# Replacements in an antibody Fv against a DUF370 domain protein

The binder covers a mixed surface on a DUF370 domain-containing protein from Bacillales: a helix bearing lysines, an exposed strand edge beside a hydrophobic patch, and neighbouring loops, one rich in glutamate.

Target sequence: MFIHLGGEKIIRSSELIAIFDLSMGKSSKISKQYIAEAMKNKQIEIIGEEENKSLVLTQSKVYYSPISSMTLKKRAHQLLTN

Starting Fv: VH: QVQLQQSGPGLVKPSGTLSLTCAVSGASVLGNAEASWVRQSPGRGLEWIGGILSDGTTYYSPSLKSRVTMSVDQPKNQFSLHLTSVTAADTAVYYCARINLPRVYWGQGTLVTVSS VL: DIQLTQSPSSLSVSVGDRVTITCRASQAIDSLLAWYQQKPGKAPKLLLYAASALLSGVPSRFSGSGSGTDFTLTISSLQPEDFATYYCQHYDDIYFFGGGTKVEIK

The two are predicted to dock like this:
Amino acid sequence: MFIHLGGEKIIRSSELIAIFDLSMGKSSKISKQYIAEAMKNKQIEIIGEEENKSLVLTQSKVYYSPISSMTLKKRAHQLLTN
Amino acid sequence: QVQLQQSGPGLVKPSGTLSLTCAVSGASVLGNAEASWVRQSPGRGLEWIGGILSDGTTYYSPSLKSRVTMSVDQPKNQFSLHLTSVTAADTAVYYCARINLPRVYWGQGTLVTVSS
Amino acid sequence: DIQLTQSPSSLSVSVGDRVTITCRASQAIDSLLAWYQQKPGKAPKLLLYAASALLSGVPSRFSGSGSGTDFTLTISSLQPEDFATYYCQHYDDIYFFGGGTKVEIK
Repeated sequence: MFIHLGGEKIIRSSELIAIFDLSMGKSSKISKQYIAEAMKNKQIEIIGEEENKSLVLTQSKVYYSPISSMTLKKRAHQLLTN
Repeated sequence: QVQLQQSGPGLVKPSGTLSLTCAVSGASVLGNAEASWVRQSPGRGLEWIGGILSDGTTYYSPSLKSRVTMSVDQPKNQFSLHLTSVTAADTAVYYCARINLPRVYWGQGTLVTVSS
Repeated sequence: DIQLTQSPSSLSVSVGDRVTITCRASQAIDSLLAWYQQKPGKAPKLLLYAASALLSGVPSRFSGSGSGTDFTLTISSLQPEDFATYYCQHYDDIYFFGGGTKVEIK
């Protein structure tokens, strides 16, 4: 089962750890700390040319996606209910 | 494609006001990013001056806060920097930037010299 | 105010050398630290942030480490294109830069 992150990027749903919203440009201090720890030693992949709306954490990489966190969460939820 | 084009005078007299404008194309100036000014001088390196977030919240560097004002002109899709009471210490290359880490877009840079 | 102290201020090194640059914060900043590379006449280029998260397209010889107050940028085997000035930056609501480290050919 796969989730489309934008452009040509597709990941397995089993790789997904978390989806964070980037649309406000600001986050709580706790969220910033968690994201920074989760990103340690990972490679960052920026998807597409458009502005980033979500950050997708997986076991292997961190993806910056032009697709909203709401849309990506709906995609992930739909796969779980199928 | 996001591009930033700077304009403004490169020579300012002591005690005067430094004024620069950054025109944004390929994105909204108040989009999902911070509109920022950064300067660089030989003796001090890079220095962030301030930034305006998409919700209008504005932050200034504590060292410059008393002399700096930033503003946005949404119809023109531009943002501006004003620094008052300048001295020779304010001589630097000034960059506008559009920051949504990991994406950072820079203007071309403007050398501003403060001289009599 | 948070101050970032980089050391050394300059290095004279040879191609193939392992280069280590340090950045020390005056108070704890967790892992909210970025590293930039800047070549003469050009705007700074982001290499990594979150102390250790490397951007795609940045060579794997670059790595970052640290948390709290002590941070390191390492170049495992210096290449000719790596001669530049490197800056650390704390990023939160307010941004602070280190003083820079110039890496020069020996």

Binder residues carry H: or L: for the heavy or light chain, target residues have no prefix, and numbering is sequential along each chain. All structures and binding changes come from a model's assessment of each variant's interface, not from measurement.

## Round 1: H:Y59→F

For H:Y59→F, predicted binding is about the same. This CDR-H2 tyrosine hydrogen-bonds to K26 and lies against it, while phenylalanine, lacking the hydroxyl, makes no lasting contact. The interaction appears dispensable, and the starting Fv remains the working design.

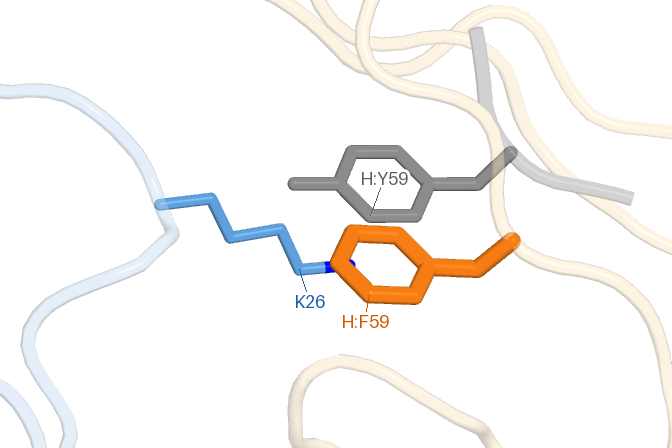
H:Y59→F beside K26, with the old side chain gray, the new one orange and target residues blue. In every panel, a dashed line is a polar contact in that particular model; the text goes by what most predictions agree on, which may be fewer bonds.

## Round 2: H:A27→P

The H:A27→P variant probably binds about as strongly. Either residue only grazes E51 from CDR-H1. Nearby, H:N32 shifts from S23 to M24, and hydrogen bonds to E50 and E51 drop away at no evident cost. Alanine stays.

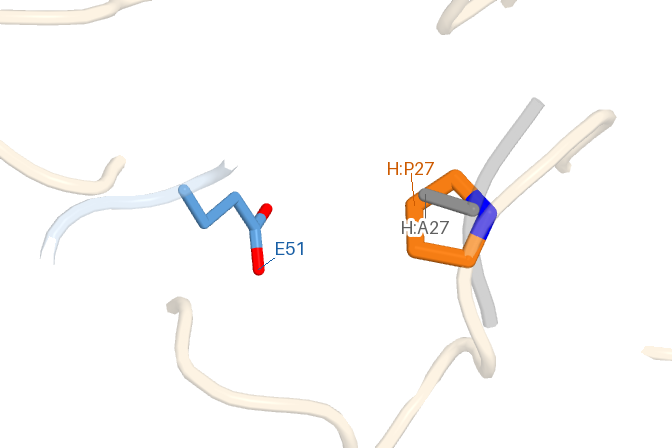
H:A27→P beside target E51.

## Round 3: L:A53→R/L:D93→R

Assessed against the working design, L:A53→R/L:D93→R is predicted to bind far less strongly. The complex cannot be modelled reliably. L:A53 normally fits against M39 and I44, and L:D93 forms a salt bridge with K32. Arginine could crowd the first site or repel the lysine at the second. Neither is kept.

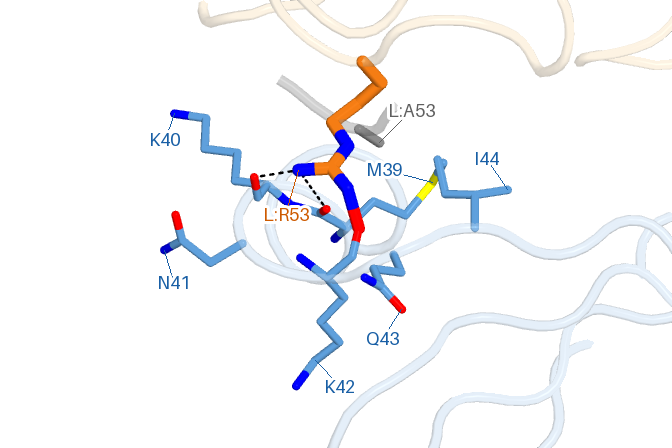
L:A53→R beside the target stretch from M39 to I44.

## Round 4: H:L53→G/L:D92→N

With H:L53→G/L:D92→N, the binder is expected to bind about as tightly. Glycine gives up the leucine's packing against K26, and neutral asparagine reduces a salt bridge with K32 to a light touch. L:D93 may suffice to pair with that lysine. The working design is unchanged.

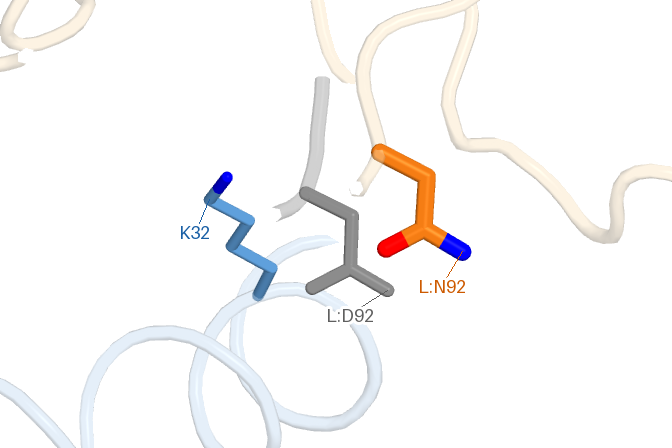
L:D92→N beside target K32.

## Round 5: H:L53→D/H:Y59→R

For H:L53→D/H:Y59→R, computed binding is essentially unaffected. Both CDR-H2 positions lose hold of K26, again suggesting that it contributes little. L:D92 gains contact with K29, while H:R103 loses its bond to the E50 backbone. The pair is not adopted.

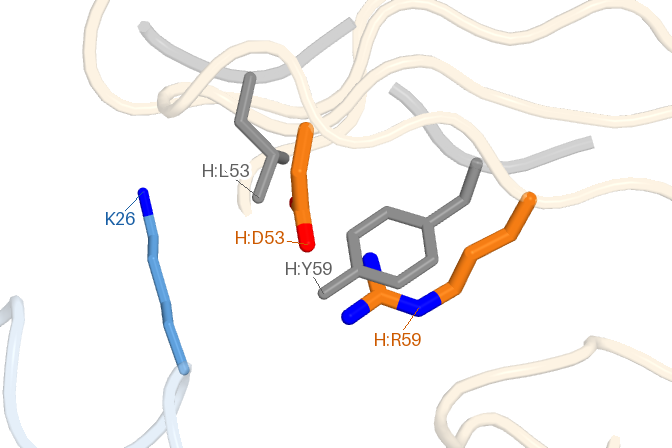
H:L53→D/H:Y59→R beside target K26.

## Round 6: H:R103→Y/L:S52→Y

The H:R103→Y/L:S52→Y variant probably binds far less strongly, and it has no dependable pose. In the working design, H:R103 lies along I46 and E49 and hydrogen-bonds to N52 and the G48 and E50 backbone, while L:S52 bonds to the N41 backbone. Tyrosine seems unlikely to reproduce the arginine's network and may be too large for the serine's place. Both are dropped.

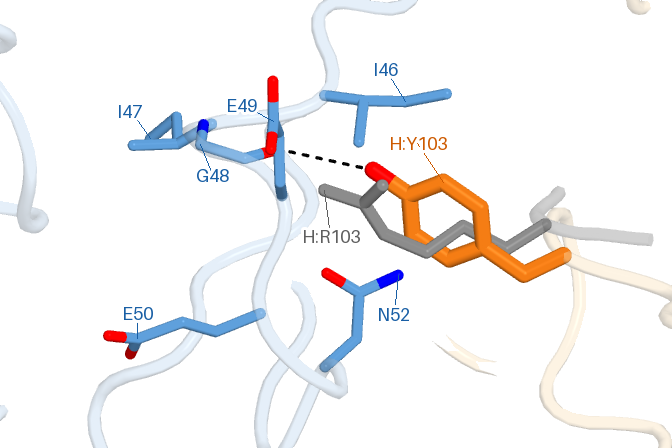
H:R103→Y beside target I46, G48, E49, E50 and N52.

## Round 7: H:R103→E/L:S52→Y

Compared with the working design, H:R103→E/L:S52→Y is predicted to bind far less strongly, again without a reliable pose. Glutamate would bring negative charge to an acidic loop and cannot donate the arginine's hydrogen bonds. However, L:S52→Y is shared with the previous round and could explain both losses. The pair is discarded.

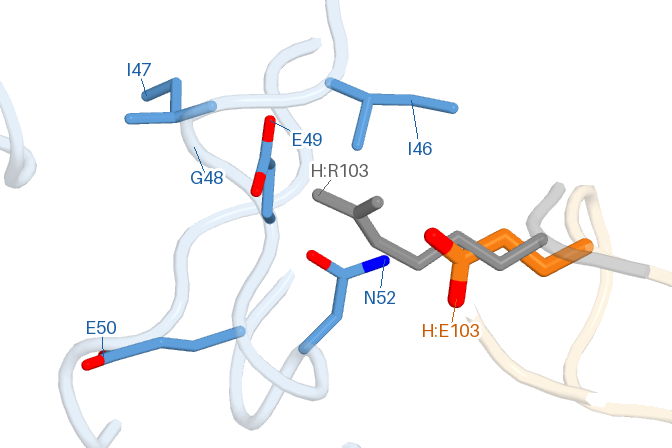
H:R103→E beside target I46, G48, E49, E50 and N52.

## Round 8: H:Y59→K

With H:Y59→K, the binder is expected to bind about as tightly. Lysine loses the tyrosine's contacts with K26, as phenylalanine and arginine do, and the H:R103 bond to E50 lapses. The position looks tolerant, and tyrosine stays.

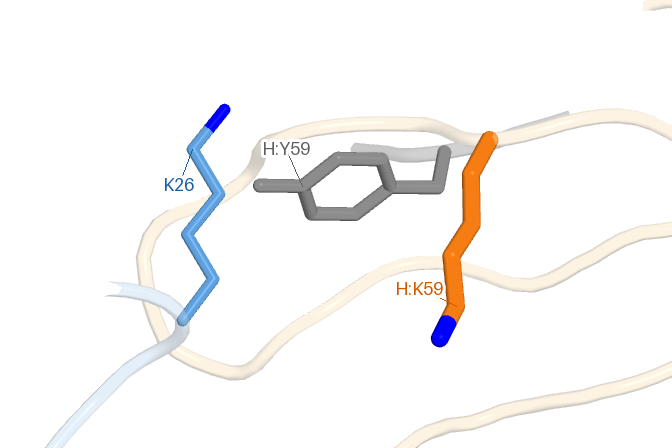
H:Y59→K beside target K26.

## Round 9: H:L101→P

For H:L101→P, predicted binding improves. The CDR-H3 leucine only brushes Y64, whereas proline rests against M24 and its backbone hydrogen-bonds to N52. H:L53 now reaches M24 and G25, and H:N100 meets E51, although H:N32 and H:R103 give up some contacts. Proline's restricted backbone may hold the loop in a shape that suits this surface. It enters the working design.

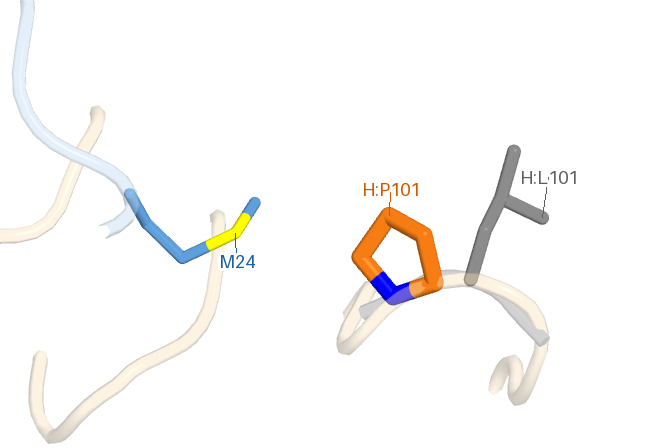
H:L101→P beside target M24.

## Round 10: H:A33→D

The H:A33→D variant probably binds about as strongly. Alanine skims M24 and E51, and aspartate puts a like charge near E51. H:N32 meanwhile trades a hydrogen bond with N52 for one with E51. Any repulsion seems small or offset, and alanine is retained.

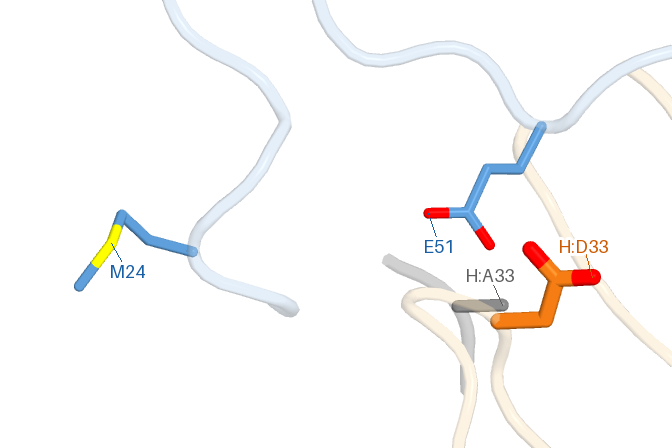
H:A33→D beside target M24 and E51.

## Round 11: L:Y91→E

Assessed against the working design, L:Y91→E is predicted to bind less strongly. The CDR-L3 tyrosine hardly reaches A36, and glutamate makes no stable contact. Losses appear elsewhere: H:P101 leaves M24, H:L53 leaves G25, and L:S31 loses a hydrogen bond to E37. The ring may support the surrounding loops, and it stays.

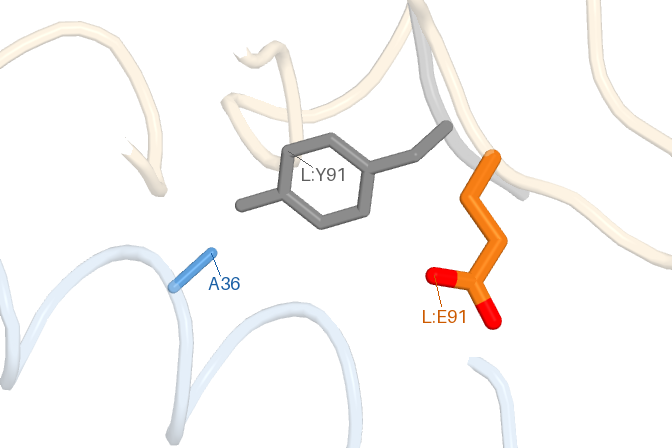
L:Y91→E beside target A36.

## Round 12: H:P101→L/H:R103→Q

With H:P101→L/H:R103→Q, the binder is expected to bind far less tightly. Restoring leucine removes the packing on M24. Glutamine hydrogen-bonds to E50 and N52, but lacks the arginine's charge and its contacts with I46 and G48. The loss appears larger than the earlier gain from proline, suggesting that arginine matters too. Neither replacement is kept.

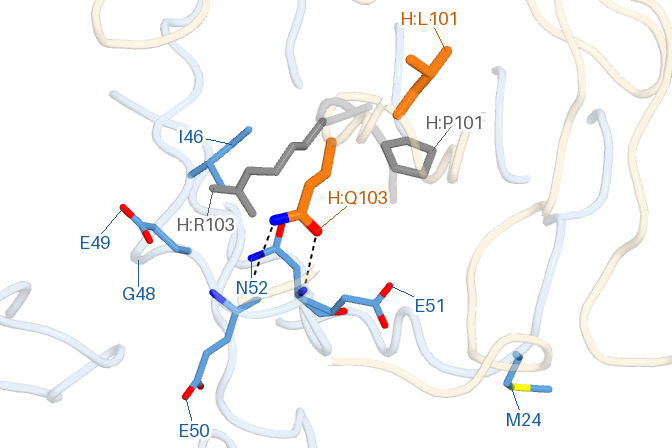
H:P101→L/H:R103→Q beside target M24, I46 and the stretch from G48 to N52.

## Round 13: H:N32→I/L:L54→I

For H:N32→I/L:L54→I, modelled binding improves. H:I32 exchanges the asparagine's hydrogen bonds to the L22 and N52 backbone for packing against L22, S23, E51 and K53. L:I54 preserves the backbone pairing with K42 and I44 and adds contact with Q43, and its branched side chain generally suits a strand. H:P101 loses its bond to N52. Either replacement could supply the gain, and both are carried forward.

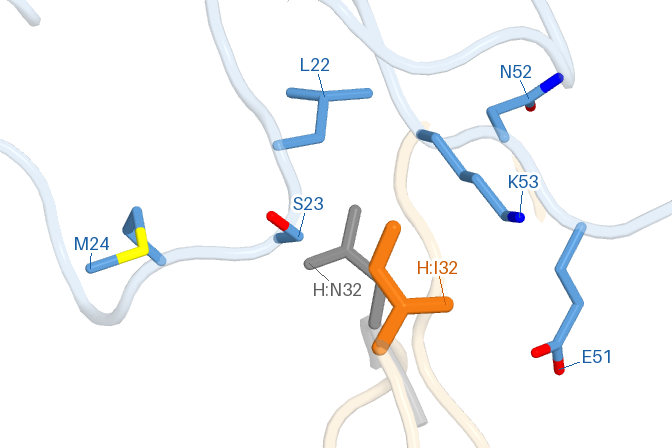
H:N32→I beside target L22, S23, E51, N52 and K53.

## Round 14: H:P102→R/L:I54→L

The H:P102→R/L:I54→L variant probably binds far less strongly, and its placement is uncertain. H:P102 sits against I46 and Y64, a largely nonpolar site where a long, charged side chain may fit poorly. Earlier designs dock with L:L54, making arginine the likelier cause. The working design stands.

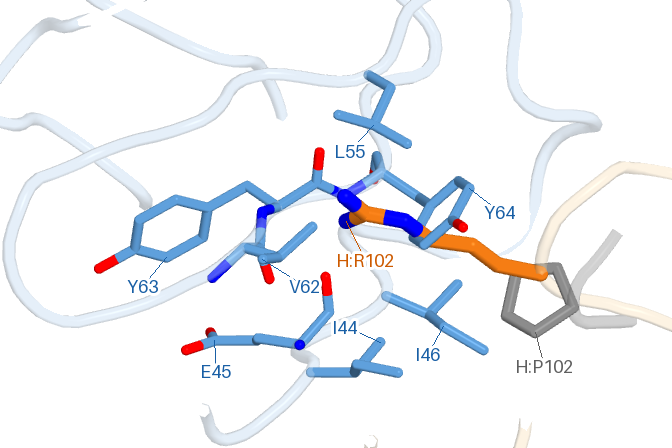
H:P102→R, laid onto the earlier design's pose, beside target I44, I46, L55 and Y64.

## Round 15: H:E34→T/L:A53→G

Compared with the working design, H:E34→T/L:A53→G is predicted to bind less strongly. Neither residue at H:34 holds a target contact. Glycine removes the methyl group that fits against M39 and I44, leaving only glancing contacts, and neighbouring L:I54 loses Q43. Looser CDR-L2 packing is a plausible cause, though threonine may contribute. Both are set aside.

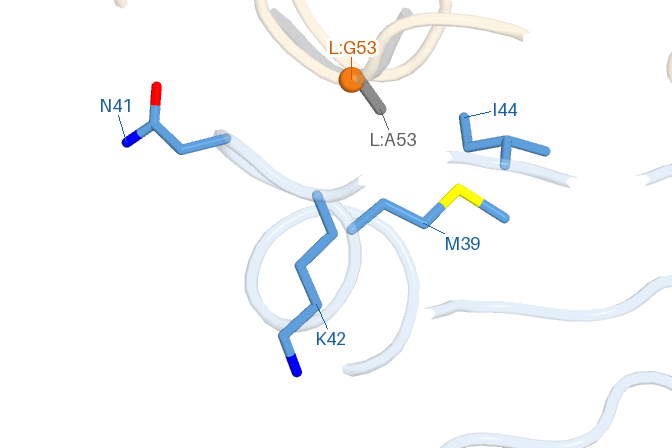
L:A53→G beside target M39, N41, K42 and I44.

## Round 16: H:E34→W/L:I54→L

With H:E34→W/L:I54→L, the binder is expected to bind less tightly. Tryptophan, like the glutamate, finds no steady partner on the target. Leucine keeps the backbone pairing but loses Q43. H:V2 and H:R98 lose packing on E51 and H:I32 leaves L22, while H:P101 and H:R103 regain contacts. The two effects cannot be separated, and the pair is dropped.

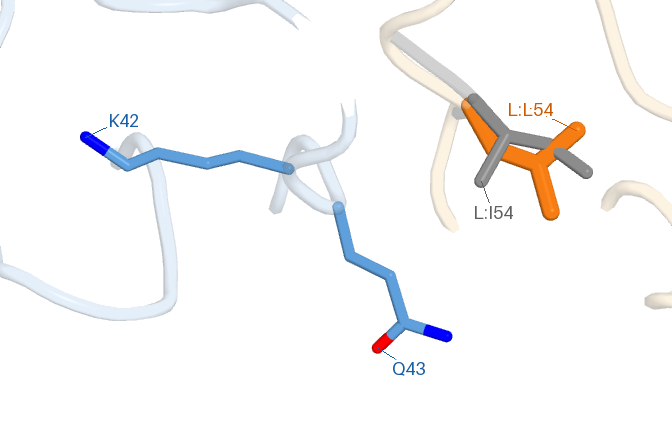
L:I54→L beside target K42 and Q43.

## Round 17: H:P102→L/L:S56→Q

For H:P102→L/L:S56→Q, predicted binding improves. Where proline meets I46 and Y64, leucine spans L22, M39, I44 and Y64, apparently filling the hydrophobic patch more fully. Glutamine keeps the serine's backbone bond to I44, lies against E45 and hydrogen-bonds to the I46 backbone. H:N100 moves from E51 to Y64 and H:E34 reaches M24, while H:I32 releases L22 and S23. Both replacements plausibly help, and both join the working design.

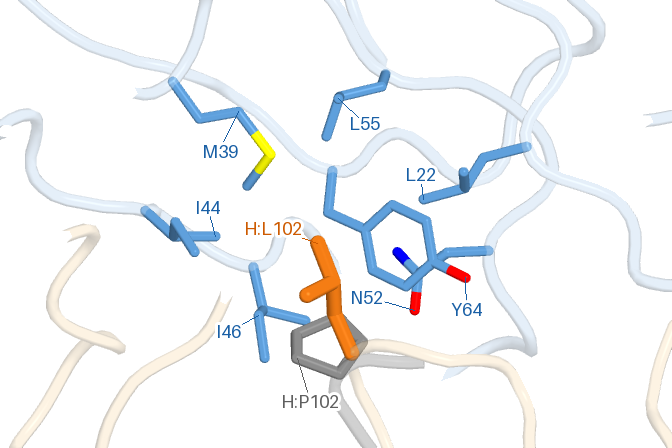
H:P102→L beside target L22, M39, I44, I46 and Y64.

## Round 18: L:L55→Y/L:Q56→S

The L:L55→Y/L:Q56→S variant probably binds far less strongly, and no trustworthy pose emerges. L:L55 rests against I44, where a bulkier ring could disrupt the backbone pairing on either side. Serine would forfeit the glutamine's contacts with E45 and I46, but earlier designs dock with it, so tyrosine is the stronger suspect. Neither is adopted.

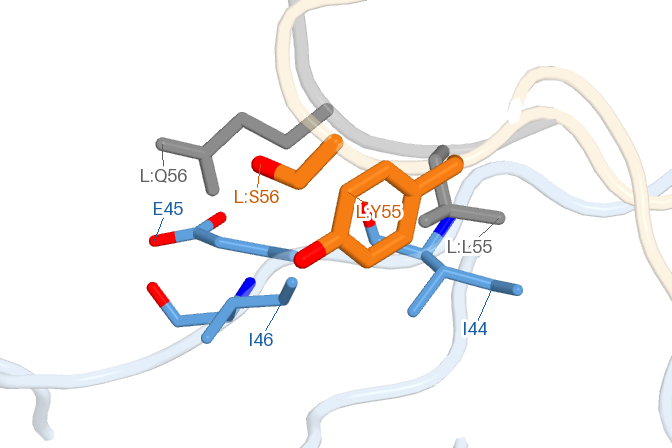
L:L55→Y/L:Q56→S, laid onto the earlier design's pose, beside target I44, E45 and I46.

## The final design

The best design overall comes from round 17 and carries H:N32→I/H:L101→P/H:P102→L/L:L54→I/L:S56→Q. It is predicted to bind far more strongly than the starting Fv, with a confidently modelled interface.

Final sequence: VH: QVQLQQSGPGLVKPSGTLSLTCAVSGASVLGIAEASWVRQSPGRGLEWIGGILSDGTTYYSPSLKSRVTMSVDQPKNQFSLHLTSVTAADTAVYYCARINPLRVYWGQGTLVTVSS VL: DIQLTQSPSSLSVSVGDRVTITCRASQAIDSLLAWYQQKPGKAPKLLLYAASAILQGVPSRFSGSGSGTDFTLTISSLQPEDFATYYCQHYDDIYFFGGGTKVEIK

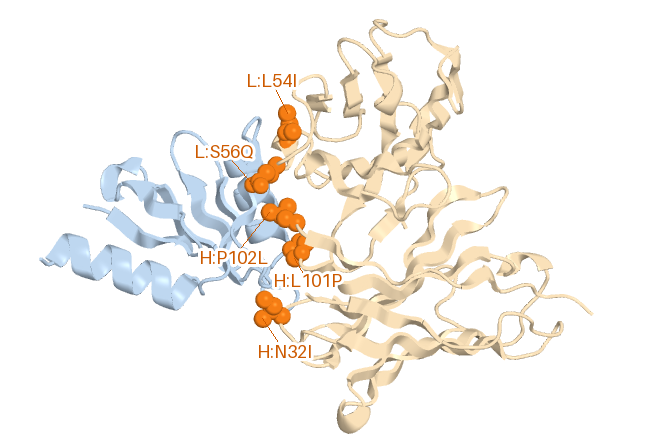
The final complex, with the target pale blue, the binder pale orange and side chains that differ from the start as orange spheres.

## What this target wants

The predictions favor nonpolar CDR-H3 residues over the hydrophobic patch, with proline at H:101 against L22 and M24, and leucine at H:102 reaching M39, I44 and Y64. At the acidic loop they favor arginine: H:R103 bonds to the backbone and H:R98 pairs with E51, with H:I32 packed alongside.

Along the strand edge, the favored CDR-L2 pairs its backbone with K42 and I44 through L:I54 and L:Q56, keeping a small polar residue at L:52, alanine at L:53 and leucine at L:55. Aspartates at L:92 and L:93 face the helix lysines, though the first appears replaceable. Of the adopted replacements, only H:L101→P is tested alone, so the others are supported as pairs.

The predictions argue against glutamate at L:91 and, less directly, against removing H:R103, placing arginine at H:102 or L:53, shrinking L:A53 to glycine, or putting tyrosine at L:52 or L:55. Contacts between CDR-H2 and K26 make little computed difference.